Q: Which surface of the target does this binder cover? The target is a SnoaL-like domain-containing protein: MTHTDIAKALVGTFVSGDIAVAEASALPSYKQHNLNFGDGRDAFVAAVKGLQEAPVKTTLKTVRSFEDGEYVVLHSIVNFAGSGDQVALDVFRFEDDKIAEHWDNVANVVAPNPSGHTQTDGATEVTDLDKTDANKALVADFVRDVLRGENPDKLPEYIAGEDYIQHNVDIADGLTGLTTAFAAMAEQGVAMVYDKVFKVLGQGNFVLVLGDGEFGGKPVAFYDLFRVADGKIAEHWDIIEEIPAESEWANTNGKF

The starting design is a 63-residue minibinder: MRRRPKGIAEFYYYILLSLLPEEPREELRRRFEGTDDPEEKRRIAHEYGLKAVEILEAEMRRR

Modelled complex:
């Protein structure tokens, strides 16, 4: 089984309730960074059992995935016990072919964006495996220069012009879509502050960046997924999740 | 080490300088740097953002 197969098996236990699979897939010390869940494999197993007792079945569909060394990334739609469809980006770290650590960002599924894209449609196939390092570097440079604001004027150098496909719930395709969104943010005085990059994970044409900052004056985690084609950022998905006050956390590990 | 923008208006201003042709770019520079009022800076950035959208859309129609 690949690390991706193991990660999919673990999240699949939310649907199946198969405790033996959960215990075989993850280390007892399973370090949890979802601030609404308890730490450890025992807390994960308890959540699986709780979902099995619910009157409405959980559903989950992974739409894309990739691997980077000891990490697996899953991009999924989940509905926990009928609570509503959510989009998730999950990151798993492996030790000795077992899951040791987990991060995620989650947001509600909403109506298609201004260009008609959903939060999860678009390309699914991992390609360009020989370009992984170059693509990771390109995206890291884009985050530094544009999102963190060190050289915002380089934006047109990074993206695929009007062919750039956007899945953010509020932003349309292309440089035109970005420009329109920035104009609206400027008019409203809404600030997005991208502070710290915690991870840059990639395989071939896909790169995921985990960072923190502020959006509308609230602390958030930014998960930004990019597809690179021909040395340009060609497609983007994101999940922005508010980071709750520390007094509300169900574990002490933090969001990153 | 370069200075990070002091908010959304200045961030967007630098992006707009890269998108606009020379004449509107120089107009933007004069107006944006000619005021210290944050509200006026936001209005200017918004105005030239809409102009940049018009230019980009016109370029698309010519393709």
């Amino acid at each position: 089984m690949t690390h991706t197969d193991i990660a999919k098996a673990l999240v699949g236990t939310f649907v199946s309730g198969d405790i033996a699979v959960a215990e075989a897939s993850a280390l007892p010390s399973y370090k949890q960074h979802n601030l609404n869940f308890g730490d450890g494999r025992d807390a994960f197993v308890a959540a699986v059992k709780g979902l099995q007792e619910a009157p409405v079945k959980t559903t989950l569909k992974t739409v894309r995935s990739f691997e980077d060394g000891e990490y697996v990334v899953l991009h999924s739609i989940v509905n926990f016990a009928g609570s509503g469809d959510q989009v998730a980006l999950d990151v798993f770290r492996f030790e000795d072919d077992k899951i040791a650590e987990h991060w995620d960002n989650v947001a509600n599924v909403v109506a298609p964006n201004p260009s008609g894209h959903t939060q999860t449609d678009g390309a699914t196939e991992v390609t360009d495996l020989d370009k992984t390092d170059a693509n990771k570097a390109l995206v890291a440079d884009f985050v530094r220069d544009v999102l963190r604001g060190e050289n915002p004027d380089k934006l047109p150098e990074y993206i695929a012009g009007e062919d750039y496909i956007q899945h953010n719930v509020d932003i349309a395709d292309g440089l035109t879509g970005l420009t329109t969104a920035f104009a609206a943010m400027a008019e409203q005085g809404v600030a997005m502050v991208y502070d710290k990059v915690f991870k840059v994970l990639g395989q071939g044409n896909f790169v995921l960046v985990l960072g923190d900052g502020e959006f509308g004056g609230k602390p958030v985690a930014f998960y930004d997924l990019f597809r690179v084609a021909d040395g340009k950022i060609a497609e983007h998905w994101d999940i922005i999740e508010e980071i709750p006050a520390e007094s509300e956390w169900a574990n002490t590990n933090g969001k990153f | 080490m370069r200075r990070r923008p002091k908010g959304i208006a200045e961030f967007y201003y630098y992006i707009l300088l890269s998108l606009l042709p020379e004449e509107p770019r120089e107009e933007l520079r004069r107006r944006f740097e000619g005021t210290d009022d944050p509200e006026e800076k936001r209005r200017i950035a918004h105005e030239y953002g809409l102009k940049a959208v018009e230019i980009l859309e016109a370029e698309m129609r010519r393709r």

A: It covers a largely helical patch, with hydrophobic residues such as P152, L155, L175 and F182 alongside threonines and acidic side chains. The binder meets it with helix 1, helix 3 and its N-terminal loop. Here, residues numbered above 63 are the target's and the rest are the binder's. All structures and effects on binding are computed by a predictive model, not measured.

Q: The first step pairs R2K with L19K. What do the old residues touch?

A: R2 forms a salt bridge with D145 and touches E150, while L19 in helix 1 rests against P156 and L175. The variant is predicted to bind far more weakly, so the starting design remains the parent sequence. No reliable placement emerges, leaving the new contacts unknown. A charge at hydrophobic position 19 is a plausible cause, but neither mutation is isolated.

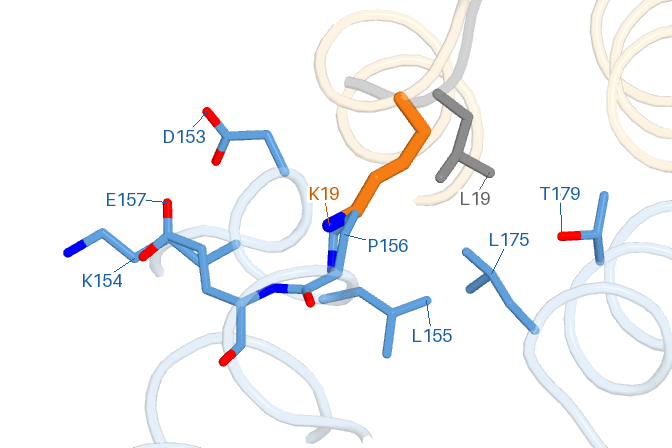
L19K near target P156 and L175, with the variant overlaid on the earlier design's pose, the old side chain gray, the new one orange and target residues blue. Each close-up shows one of several predicted models, with close polar atoms joined by dashes; the text goes by what most predictions agree on, which may be fewer bonds.

Q: What about S18A?

A: S18, in helix 1, hydrogen-bonds to the D153 backbone and lies against D153 and P156. Predicted binding is about the same, and the mutation is not kept. Alanine touches both residues without the hydrogen bond, suggesting that the bond adds little.

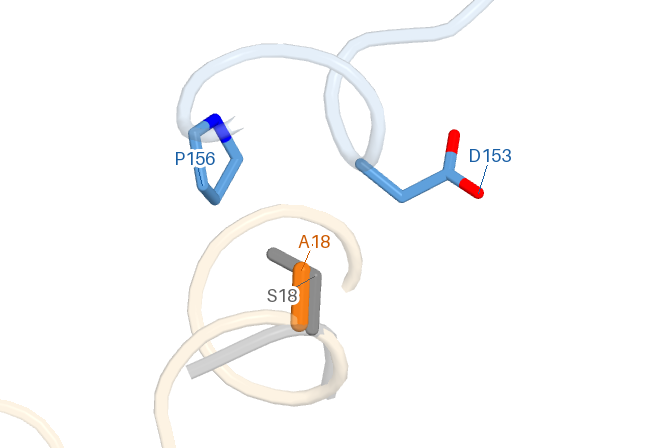
S18A beside target D153 and P156.

Q: How does F11W fare?

A: F11 sits in helix 1, among V146, G149, P152 and F182. With tryptophan, the design is expected to be a much stronger binder and becomes the parent sequence. W11 retains P152 and F182 and hydrogen-bonds to the V146 backbone. Its ring NH probably satisfies a carbonyl that phenylalanine cannot. Elsewhere, R2 gains a salt bridge with D153 and I8 reaches G189, while L19 leaves P156.

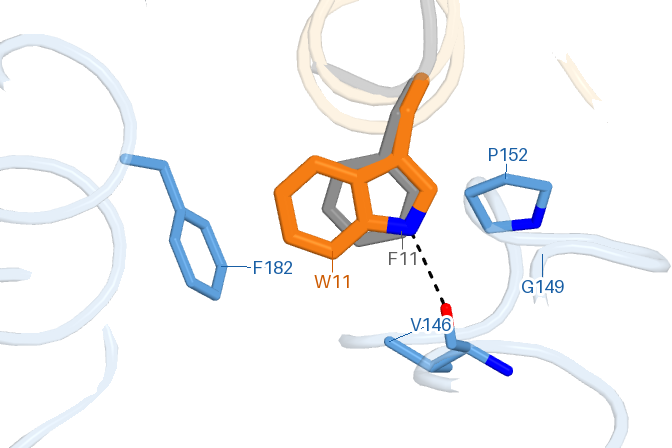
F11W among target V146, G149, P152 and F182.

Q: And I8R, a turn earlier in that helix?

A: I8 nestles against M185, A186 and G189. The mutation is predicted to be very damaging and is dropped. Arginine touches A191 instead, and E57 loses T176. A long, charged side chain seems ill suited to this small nonpolar patch.

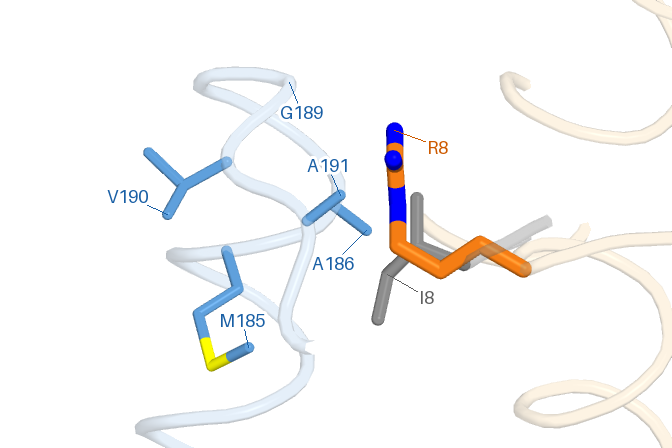
I8R near target M185, A186, G189 and A191.

Q: The next step combines E57I and R63A. What happens?

A: E57 in helix 3 contacts T176, and the terminal R63 only grazes E162. The pair underperforms in silico and is set aside. I57 still meets T176, while A63 has no lasting contact. These contacts do not explain the decline.

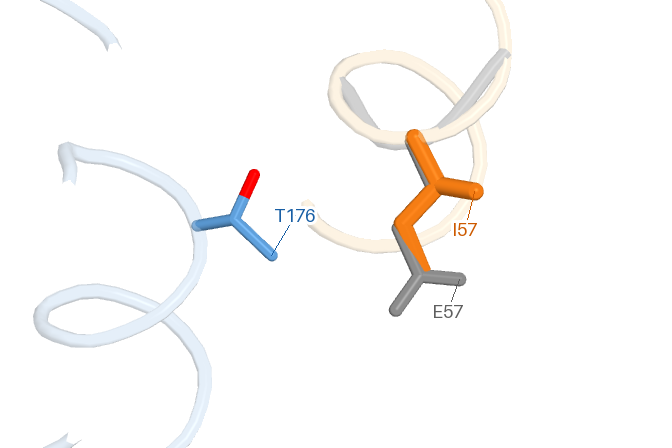
E57I beside target T176.

Q: What comes of R4Q with W11I?

A: R4, in the loop, hydrogen-bonds to the backbones of R148 and Y194, though it lies near R148's like charge. W11 bonds to V146 and leans on P152 and F182. This variant is far inferior by the score and is discarded. Q4 makes no stable contact, and I11 touches G149 and P152 but loses F182 and the hydrogen bond. Removing the ring probably hurts, although the loop mutation may share the blame.

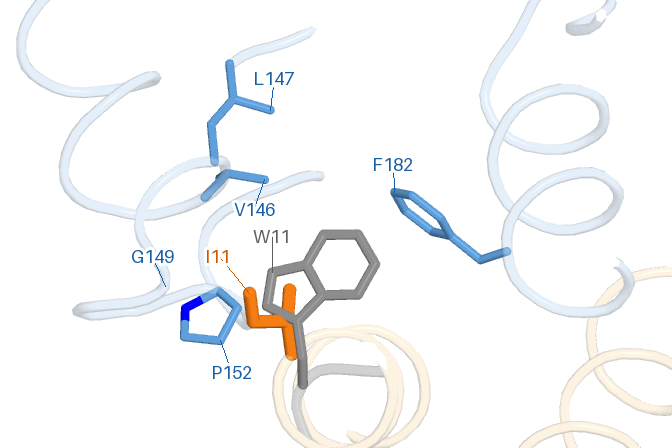
W11I among target V146, G149, P152 and F182.

Q: What does S18A do with W11 present?

A: S18 again touches D153 and P156 and bonds to the D153 backbone. The mutation is predicted to be tolerated, with no clear gain, so serine stays. Alanine keeps both neighbours, and L19 regains P156. The hydroxyl again looks dispensable.

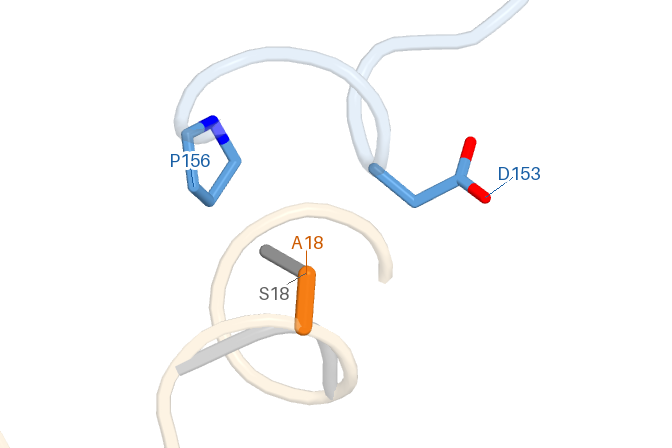
S18A next to target D153 and P156.

Q: How about L56F and E57Y in helix 3?

A: L56 lies against L175 and T176, and E57 against T176. The result is expected to be a much weaker binder, leaving the parent sequence unchanged. Both rings keep those partners, but L19 trades L175 for P156. The added bulk may disturb nearby packing.

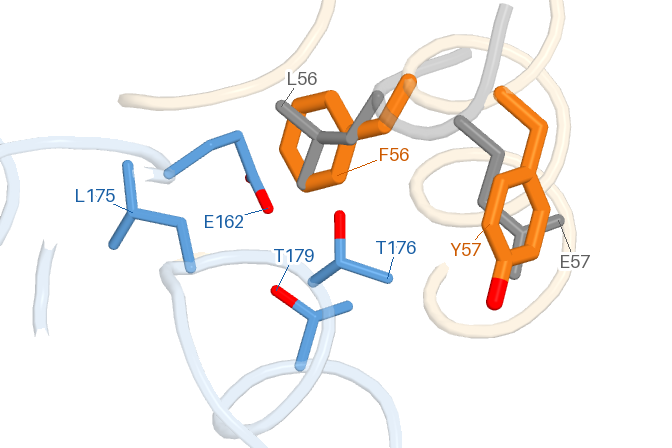
L56F and E57Y near target L175 and T176.

Q: And P5V together with H46Y?

A: P5, in the loop, touches G149. H46, in helix 3, contacts A183 and E187 and hydrogen-bonds to the latter. The variant is about level by the score and is not adopted. V5 touches P152 and makes a backbone-to-backbone hydrogen bond with G149, while Y46 keeps both neighbours but loses the bond. Gains and losses may cancel.

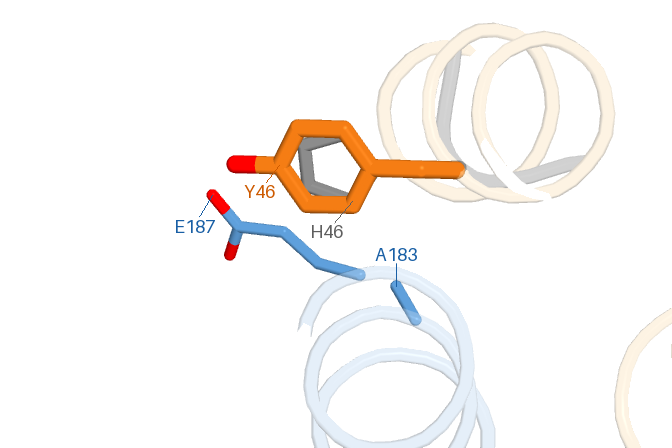
H46Y beside target A183 and E187.

Q: What follows from I8V plus Y14F?

A: Both are in helix 1, where I8 meets M185, A186 and G189, and Y14 meets P152. This step underperforms badly in silico, so neither mutation is kept. V8 loses A186, while F14 still touches P152. Such modest contact changes do not account for so large a drop.

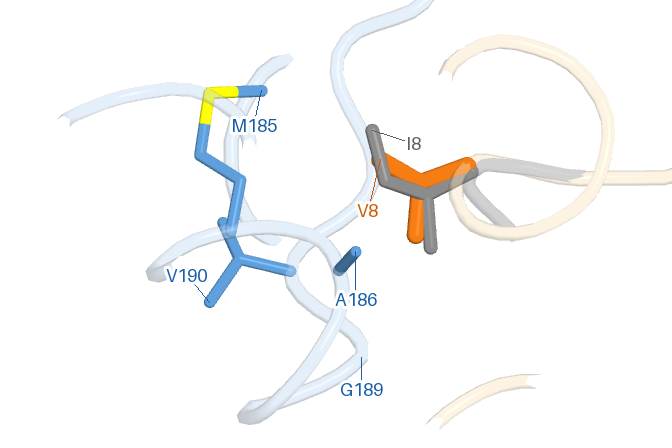
I8V near target M185, A186 and G189.

Q: What about Y12F with S18A?

A: Y12, in helix 1, lies across T179, F182 and A183 and hydrogen-bonds to the T179 backbone. S18 has its bond to D153. The design is predicted to bind far more tightly, and both mutations enter the parent sequence. Both hydrogen bonds vanish, the packing partners remain, and L19 regains P156. Since S18A alone makes little difference to the same parent sequence, Y12F probably drives the gain. Burying the tyrosine hydroxyl may cost more than its bond repays.

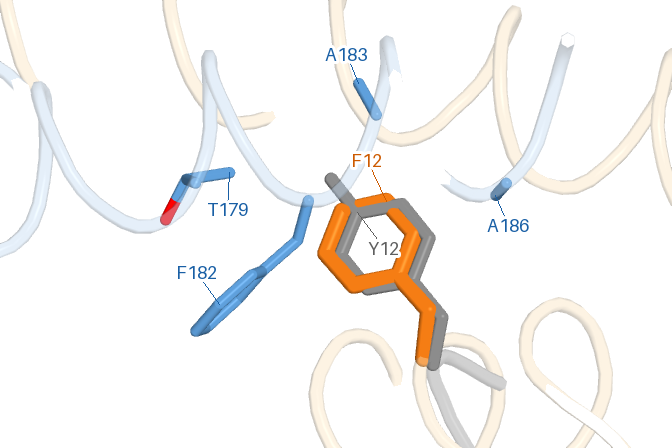
Y12F among target T179, F182, A183 and A186.

Q: Then F12Y comes with M60Y. How does that go?

A: F12 covers T179, F182 and A183, while M60 in helix 3 touches E162 and T176. The combination is predicted to be severely damaging and is rejected. Y12 restores the T179 bond, Y60 touches only E162, and L56 also loses T176. This fits a preference for phenylalanine at 12, though M60Y may contribute.

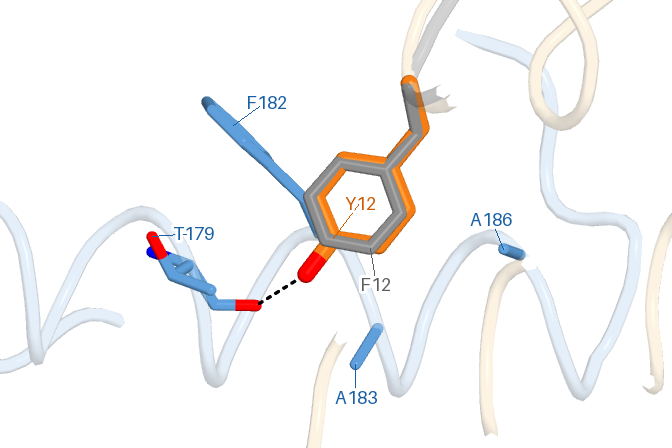
F12Y among target T179, F182, A183 and A186.

Q: And I8V paired with R42K?

A: I8 contacts M185, A186 and G189, and R42 in helix 3 rests on A186. The variant performs about equally in silico, so the parent sequence stands. V8 keeps all of isoleucine's partners, and K42 shifts to G189. Valine can evidently fit, so the earlier drop may reflect Y14F or the different surrounding sequence.

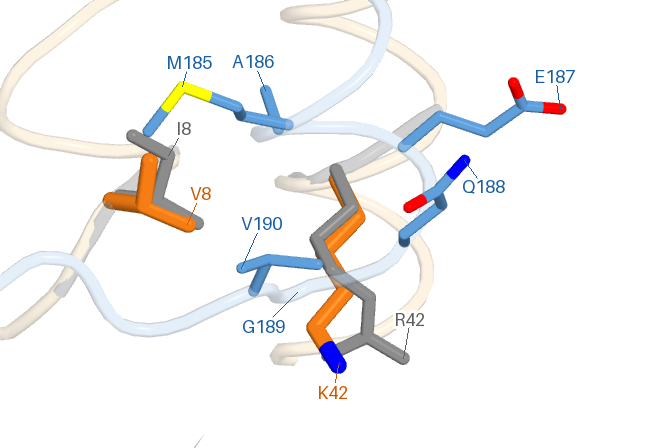
I8V and R42K near target M185, A186 and G189.

Q: What does M60K do alone?

A: M60 lies against E162 and T176. Lysine is predicted to be tolerated but is not carried forward. It keeps E162 and loses T176, suggesting that methionine is not essential here.

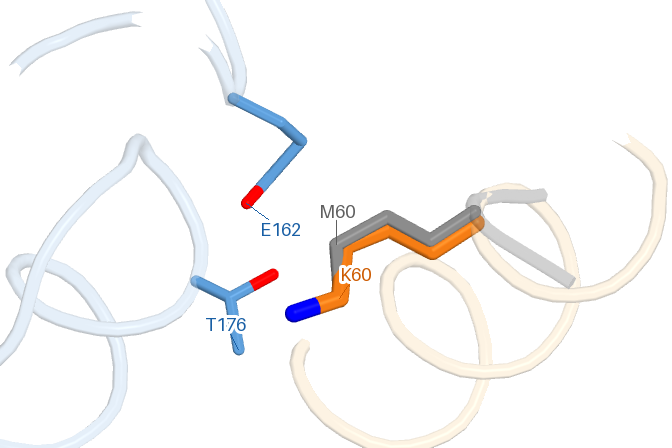
M60K beside target E162 and T176.

Q: How do F12I and V53L fare together?

A: F12 sits on T179, F182 and A183, and V53 in helix 3 on T179 and T180. A far weaker binder is expected, and both mutations are dropped. I12 touches F182 and A186, L53 moves to T176, and I8 loses A186 and G189. Both new side chains leave T179, so their shapes probably fit less well, though their effects cannot be separated.

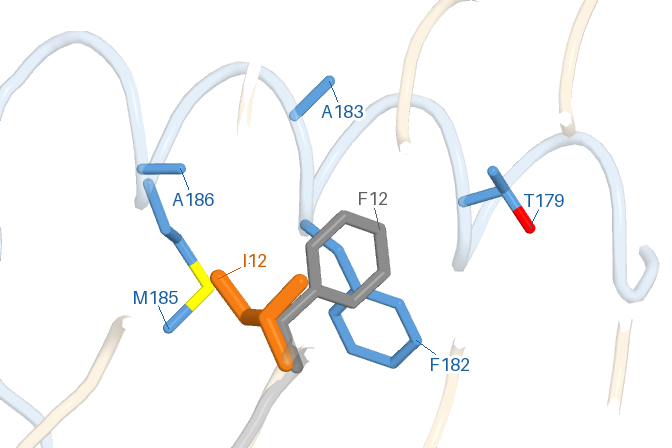
F12I among target T179, F182, A183 and A186.

Q: Which design is best overall?

A: The one carrying F11W, Y12F and S18A, predicted to bind far more tightly than the start, with a confidently modelled interface: MRRRPKGIAEWFYYILLALLPEEPREELRRRFEGTDDPEEKRRIAHEYGLKAVEILEAEMRRR

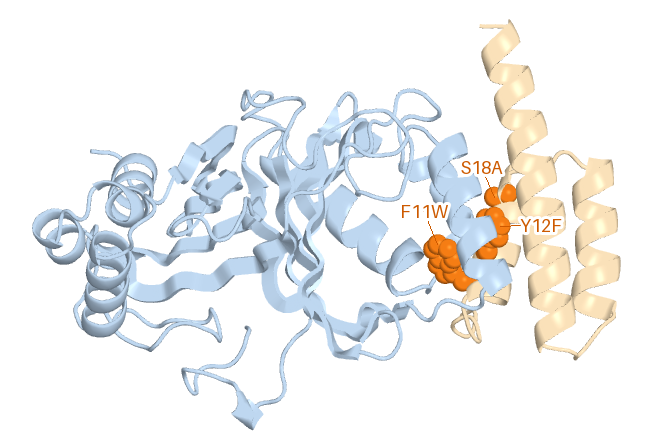
The whole final complex, with the target pale blue, the binder pale orange and the side chains changed by F11W, Y12F and S18A as orange spheres.

Q: So what does this target want from a binder?

A: The predictions favor a hydrophobic helix 1 with two aromatic residues against target F182: tryptophan at 11, which also bonds to the V146 backbone, and phenylalanine at 12, over T179 and A183. Around them, the favored design has a branched nonpolar residue at 8, I15 against P152, L155 and F182, and L19 against P156 and L175. On helix 3, V53 and L56 cover L175 and the nearby threonines. Position 18 accepts serine or alanine, and 60 accepts methionine or lysine.

The predictions argue against arginine at 8. Less certainly, because the mutations come in pairs, they disfavor lysine at 19, isoleucine at 11 or 12, tyrosine at 12, and bulkier side chains at 53, 56 and 57.